# Fitting a nanobody to Endonuclease II

The surface of Endonuclease II that this nanobody covers runs from an acidic helix, across a hydrophobic patch, to a loop rich in lysine and arginine. All structures and binding outcomes here were computed, and none was measured in the lab.

Target sequence: MTLEENGFTKIAELFIGDNDRIDRTFAKDPTLKHLIYAFDVDGTVAYIGQTKNLYKRMDSYANGKYWSNTNKSHIEKSEILEDAVRSGLSVSVWIKHCFKIIITTPSGSNVIADLDAEEKRYIEMFDPPLNTKLRSKK

Starting nanobody: ELQLVESGGGLVQAGGSLTVSCAASGFTLSDYFVGWSRQAPGKERELVAYITLSGRTNYEDTVKGRFTISRDNAKNTLYLQMNSLKPEDTAMYYCARFDVRGDFVWYWGQGTQVTVSG

Co-folded model of the target and the binder:
Amino acid sequence: MTLEENGFTKIAELFIGDNDRIDRTFAKDPTLKHLIYAFDVDGTVAYIGQTKNLYKRMDSYANGKYWSNTNKSHIEKSEILEDAVRSGLSVSVWIKHCFKIIITTPSGSNVIADLDAEEKRYIEMFDPPLNTKLRSKK
Amino acid sequence: ELQLVESGGGLVQAGGSLTVSCAASGFTLSDYFVGWSRQAPGKERELVAYITLSGRTNYEDTVKGRFTISRDNAKNTLYLQMNSLKPEDTAMYYCARFDVRGDFVWYWGQGTQVTVSG
């Protein structure tokens, strides 16, 4: 089961930029919004997330550890991904656009697809290590 | 075989200090993202301190300034020096490594119990 088989498109690689921080190969499409993104590390789907603004989200992976209010869990992920890049592994960014679909009847409205539902579905499907906190020892 | 063996836990009074150790065998600590996690009764395991491959350290906010993570590469041993201990620090403490180049998951040892009374 692959990201490509599930409609994801690879849009970037992560690398260590000139200021010794994570950078990425895209920066030109600020309209990338309302999508599910994935990090692939040497063929392993390492993390599934959602964002309403991909450019800002990727900036937080590069720079968020220097911000005063960044969530601790996000910093931990960012550091692990940085270590992967510095180790010479291929770390790539994949996306799938997600549009909210609502069906309204006289008795109410039902959400058929949204970012939360799609993120949960792909997390369950791929079981990415950075979305799950725990592995037992071997 | 890759092993992480924690030691040095025990009972300590609030305000006291304790150092826990983790002996690593079968691999070199400096080649891994390594850290200490803890699990208190009825709570989820949390990562309290870590060292990245580039040597950068980080701490969970409630232990920052009180705990110091370090490693001794000659002994292949990871340490957590815990000062100004509080009852809320009571937990099983686990040495942890993230297999960046392996299966890309966390591994933990068996843990060492730290109990802070008072």

Numbering is sequential along each chain and follows no antibody scheme. At the start, the binder's CDR1 and CDR2 loops lay against the helix around target E79 and D83, while CDR3 covered the patch formed by target V41, A46, I80, P129 and L130.

## Round 1: F98Y + R101N

F98Y + R101N, both in CDR3, sharply reduced predicted binding, and the starting design stayed. Binder F98 had rested on target I80 and L130, while R101 hydrogen-bonded to the backbone of target S87. The variant could not be placed reliably. A hydroxyl may be unwelcome on that greasy surface, or asparagine too short to reach the backbone.

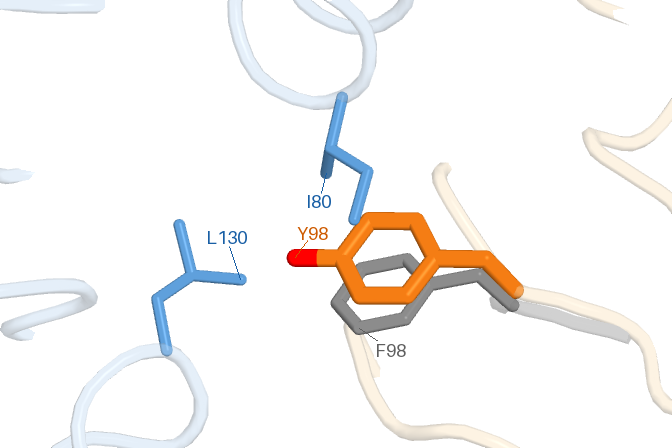
F98Y laid onto the earlier pose, with the old side chain gray, the new one orange, and target I80 and L130 blue. The close-ups each come from a single predicted structure, whose polar contacts are dashed; the discussion ignores those that don't recur across predictions.

## Round 2: F104L + V105R

F104L + V105R improved predicted binding and became the best design so far. In CDR3, leucine kept the ring's contacts with target V41, A46 and P129, gave up I80 and L130, and added T44. Where valine had touched target R135, arginine lay against P129 and K137 and hydrogen-bonded to T132, despite the positive charges nearby.

Elsewhere, binder E44 and D61 gained salt bridges to target K133 and K72, and binder W106 a hydrogen bond to target E76. Either mutation could be responsible.

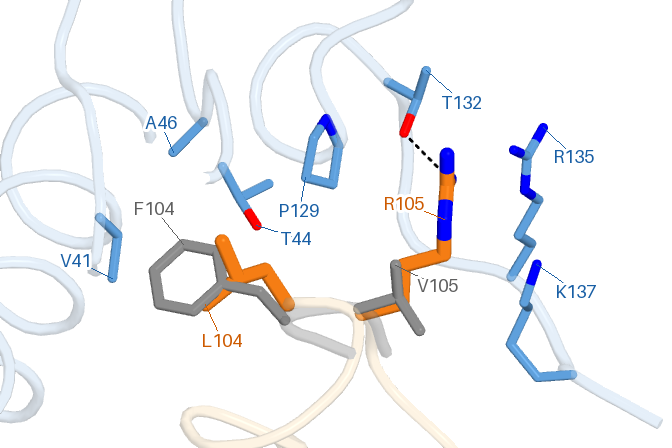
F104L + V105R among target V41, T44, A46, P129, T132 and K137.

## Round 3: T52K + R56S

The CDR2 pair T52K + R56S underperformed in silico and was dropped. Lysine turned threonine's contact with target E79 into a salt bridge, but sat near the positive K65. Serine lost the salt bridges that binder R56 had made with target E79 and E82. Relocating the charge apparently did not repay that loss.

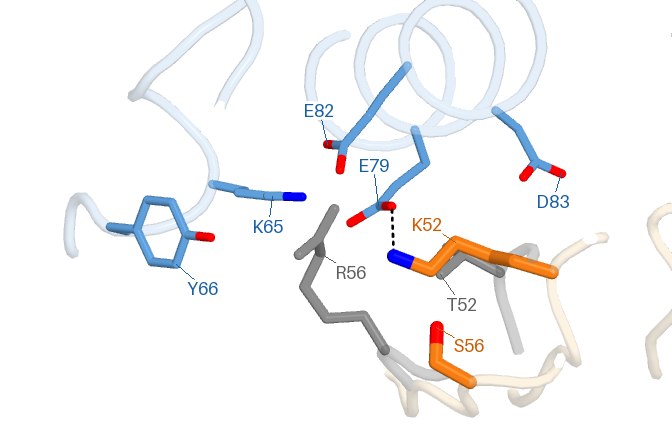
T52K + R56S beside target K65, E79 and E82.

## Round 4: T52N + L104F + R105V

With T52N + L104F + R105V, predicted binding was greatly reduced. Asparagine hydrogen-bonded to target E79 and phenylalanine regained I80 and L130, but valine only grazed P129 and R135, losing arginine's bond to T132. This discarded variant amounted to the starting design plus T52N, so the new hydrogen bond did not make up for undoing round 2.

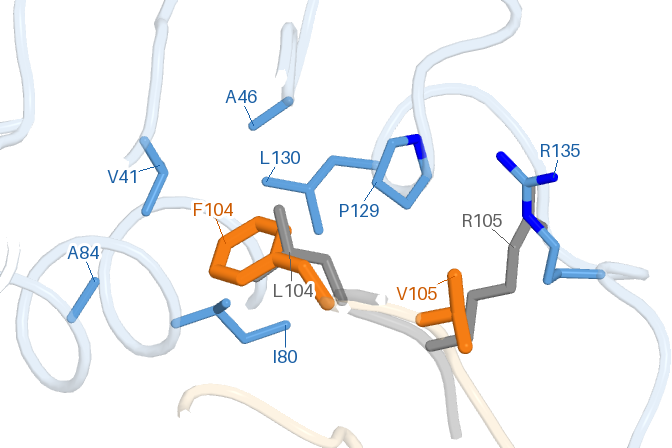
L104F + R105V with target I80, P129, L130 and R135.

## Round 5: R56Y + Y59Q + R105V

R56Y + Y59Q + R105V heavily underperformed the best design so far in silico. In CDR2, R56 had paired with target E79 and E82, while Y59 only brushed target K72. No dependable pose emerged. Removing both arginines plausibly weakened the hold on the helix and the basic loop at once.

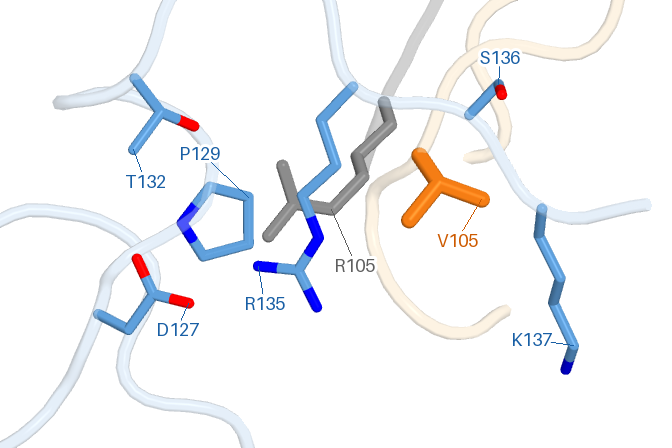
R105V near target P129, T132, R135 and K137.

## Round 6: T52S + L104F + R105S

T52S + L104F + R105S left predicted binding essentially unchanged and was not kept. Phenylalanine again reached target I80 and L130, while both serines made only glancing contacts. Binder position 104 could therefore take a ring, and arginine at 105 was dispensable here. By comparison, round 4's drop points to N52, V105 or both.

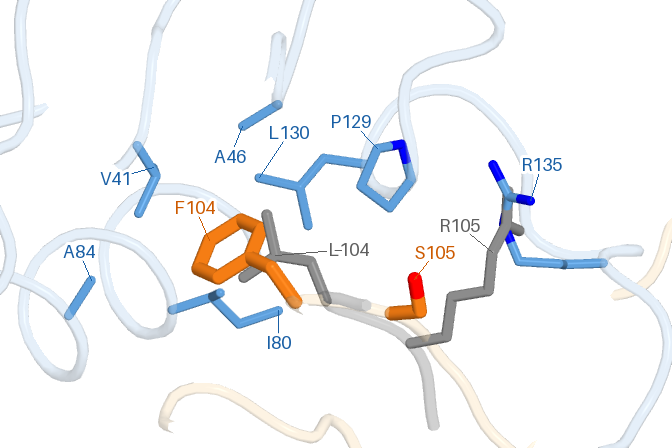
L104F + R105S with target I80, P129, L130 and R135.

## Round 7: F33R + S54A + V100L

F33R + S54A + V100L outperformed the best design so far in silico and replaced it. In CDR1, F33 had lain across target E79, I80 and D83. Arginine kept the I80 contact and formed salt bridges with the acids, a natural fit for a long carbon chain with a positive tip.

In CDR3, L100 extended valine's contact with target A84 to D83. In CDR2, A54 touched target R86 as serine had, and Y50 gained a hydrogen bond to target E79. No single mutation can be credited.

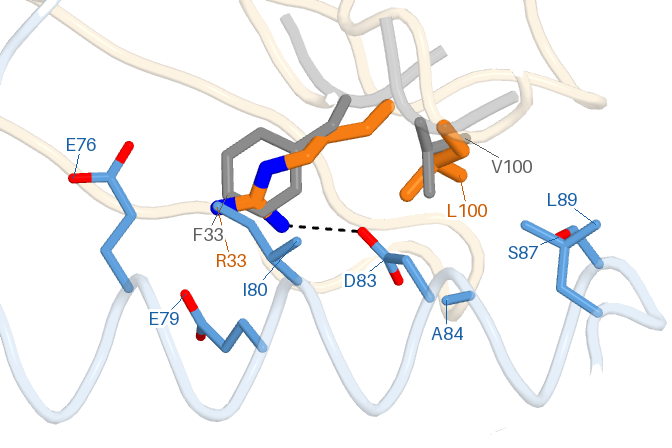
F33R + V100L against target E79, I80, D83 and A84.

## Round 8: F98I + R105H + W106L

After F98I + R105H + W106L, predicted binding was steeply reduced, and the variant was set aside. Binder F98 and R105 had touched target I80 and L134, respectively, and binder W106 had shared a backbone hydrogen bond with target S136. The new pose was uncertain, but smaller side chains may have left CDR3 poorly supported.

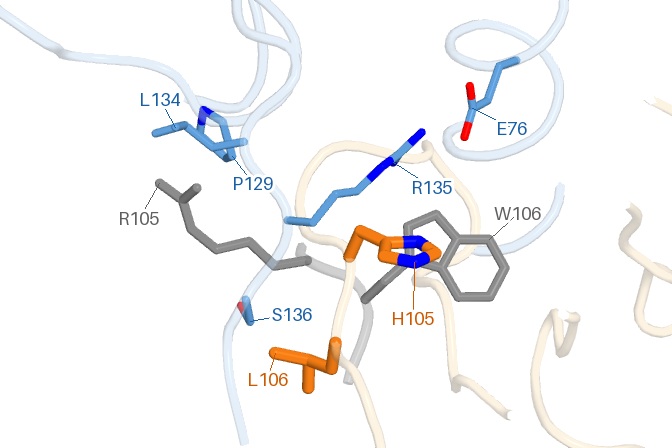
W106L + R105H overlaid on the earlier pose, near target L134, R135 and S136.

## Round 9: Y50R + R101S

Y50R + R101S underperformed by a wide margin in silico and was dropped. Binder Y50 had hydrogen-bonded to target E79, and binder R101 had bonded to the backbone of target S87 while leaning on L89. Without a trustworthy pose the cause is unclear, though offering the acidic helix another arginine was not enough.

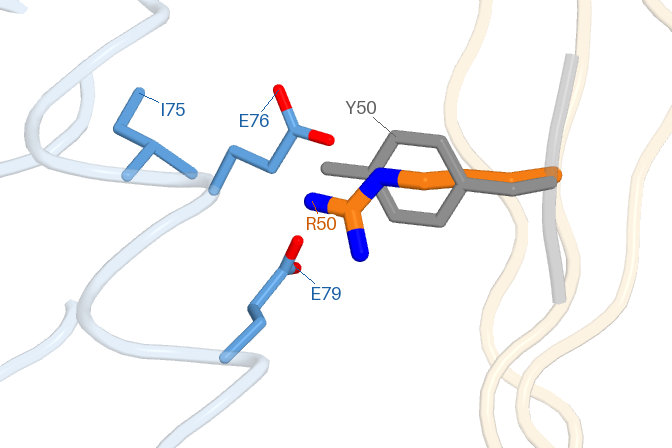
Y50R laid onto the earlier pose beside target I75, E76 and E79.

## Round 10: A54S + L104I + Y107F

A54S + L104I + Y107F strongly reduced predicted binding and was not adopted. The replaced residues had touched target R86, the hydrophobic patch and S136, respectively, and the variant found no convincing placement. Serine had served at binder position 54 before, so suspicion falls on isoleucine's branching near the backbone or the lost tyrosine hydroxyl.

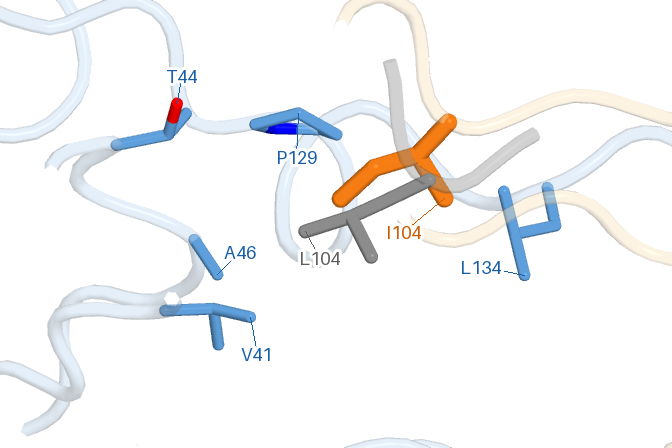
L104I with target V41, T44, A46 and P129.

## Round 11: L53F + F98L + Y107F

In silico, L53F + F98L + Y107F far underperformed the best design so far. Binder L53 had nestled against target D83, R86 and S87, its backbone bonded to D83. The new contacts could not be established. A ring might crowd that spot, but this variant also lost F98 and carried Y107F, both features of earlier large drops.

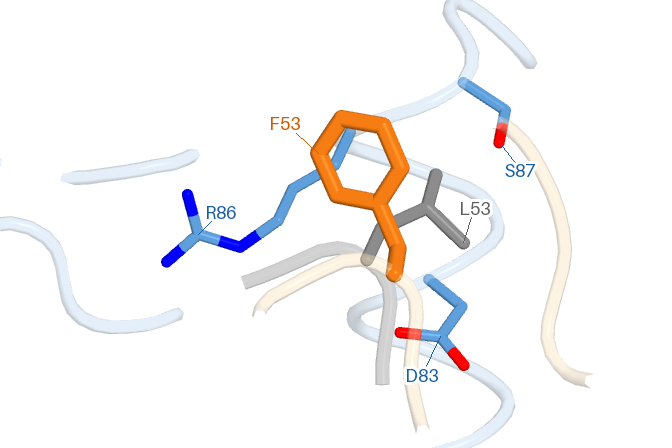
L53F beside target D83, R86 and S87.

## Round 12: Y32N + L53I + G102R

With Y32N + L53I + G102R, predicted binding was improved, and all three were carried forward. Isoleucine kept the backbone hydrogen bond to target D83 and the packing against D83 and R86, but let go of S87. Neither N32 in CDR1 nor R102 in CDR3 touched the target consistently. Binder R33 added packing against target D83, yet the contacts do not clearly explain the gain.

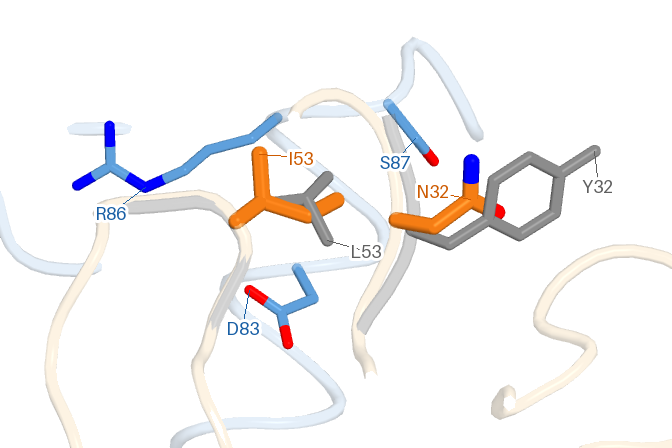
L53I + Y32N with target D83, R86 and S87.

## Round 13: R33M + A54S + L100V

R33M + A54S + L100V roughly tied in silico with the best design so far, which stayed. Methionine lay on target E79 and I80 without arginine's salt bridges, serine still met R86, and valine kept A84 while trading D83 for L89. The charge at binder position 33 thus seems less important than its contacts suggested.

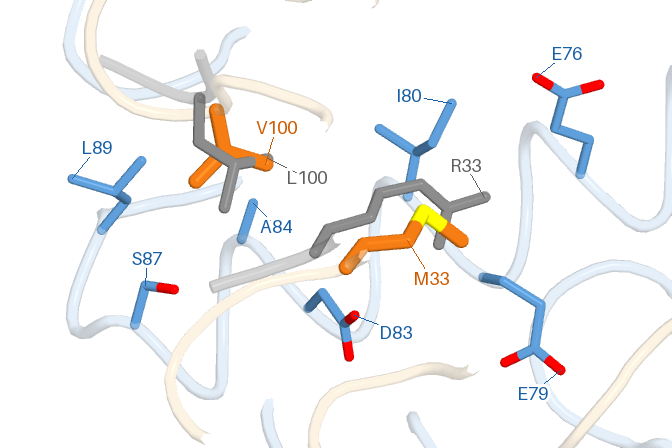
L100V + R33M against target E79, I80, D83, A84 and L89.

## Round 14: R56H + L104F + W106E

R56H + L104F + W106E greatly reduced predicted binding and was discarded. Binder R56 had formed a salt bridge with target E82, and binder W106 had rested on target R135. The variant had no reliable pose. Since F104 was tolerated in round 6, losing the arginine or the tryptophan is the likelier cause.

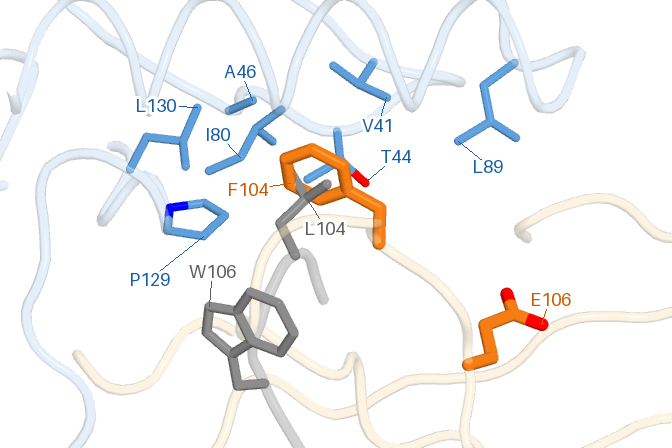
L104F + W106E with target V41, A46, I80 and P129.

## Round 15: R105D + W106Y

The CDR3 pair R105D + W106Y underperformed severely in silico and was not kept. Binder R105 had only skimmed target K133 and S136, while W106 held target R135 and S136. An acid might seem suited to this basic loop, but the variant could not be positioned with confidence. The charge reversal or the smaller ring may have unsettled CDR3.

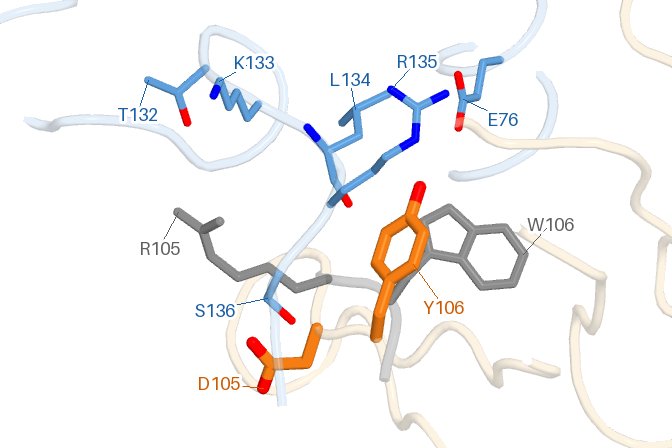
W106Y + R105D overlaid on the earlier pose, near target K133, R135 and S136.

## Round 16: R33M + T52S

R33M + T52S left predicted binding about the same and was not adopted. Methionine again covered target E79 and I80, while serine loosened threonine's contact with E79. Binder Y50 moved its hydrogen bond to the backbone of target E76, and binder N58 bonded to target E79, perhaps offsetting the lost salt bridges.

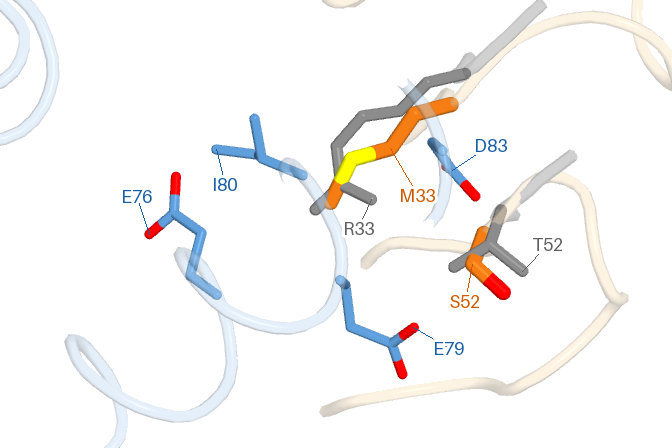
R33M + T52S beside target E76, E79, I80 and D83.

## The final design

The best design overall came from round 12 and carried Y32N + F33R + L53I + S54A + V100L + G102R + F104L + V105R. It far outperformed the start in silico, with a confidently modelled interface.

Final nanobody: ELQLVESGGGLVQAGGSLTVSCAASGFTLSDNRVGWSRQAPGKERELVAYITIAGRTNYEDTVKGRFTISRDNAKNTLYLQMNSLKPEDTAMYYCARFDLRRDLRWYWGQGTQVTVSG

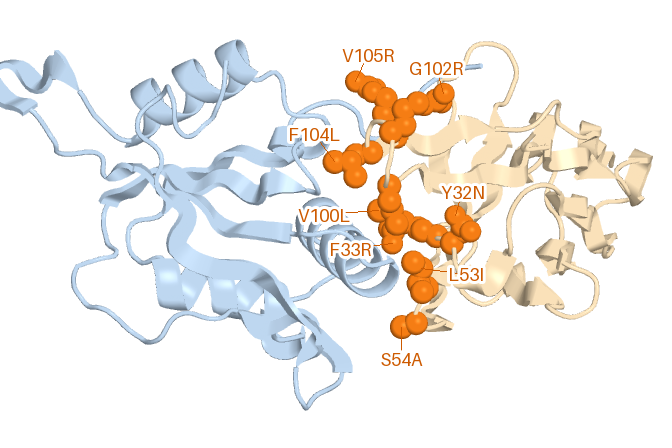
The final complex, with the target pale blue, the binder pale orange, and side chains that differ from the start as orange spheres.

## What this target wants from a binder

Along the acidic helix, the predictions favor a long, flexible side chain at binder position 33, either arginine or methionine, over target E79 and I80. In CDR2 they favor Y50, a small threonine or serine at 52, leucine or isoleucine at 53 against target D83, and R56 within reach of target E82.

Around the hydrophobic patch, they favor binder F98 on target I80, leucine or valine at 100 on target A84, and leucine at 104, with phenylalanine tolerated in some combinations. At the edges, they favor keeping binder R101 by target S87, and binder W106 and Y107 by the basic loop, with arginine or serine at 105.

The predictions argue against replacing binder Y50, R56, F98, R101, W106 or Y107. Every variant that did so underperformed in silico, although each carried other mutations too. They also caution against relying on charge alone, since variants that put a complementary charge in place of an existing contact often had reduced predicted binding.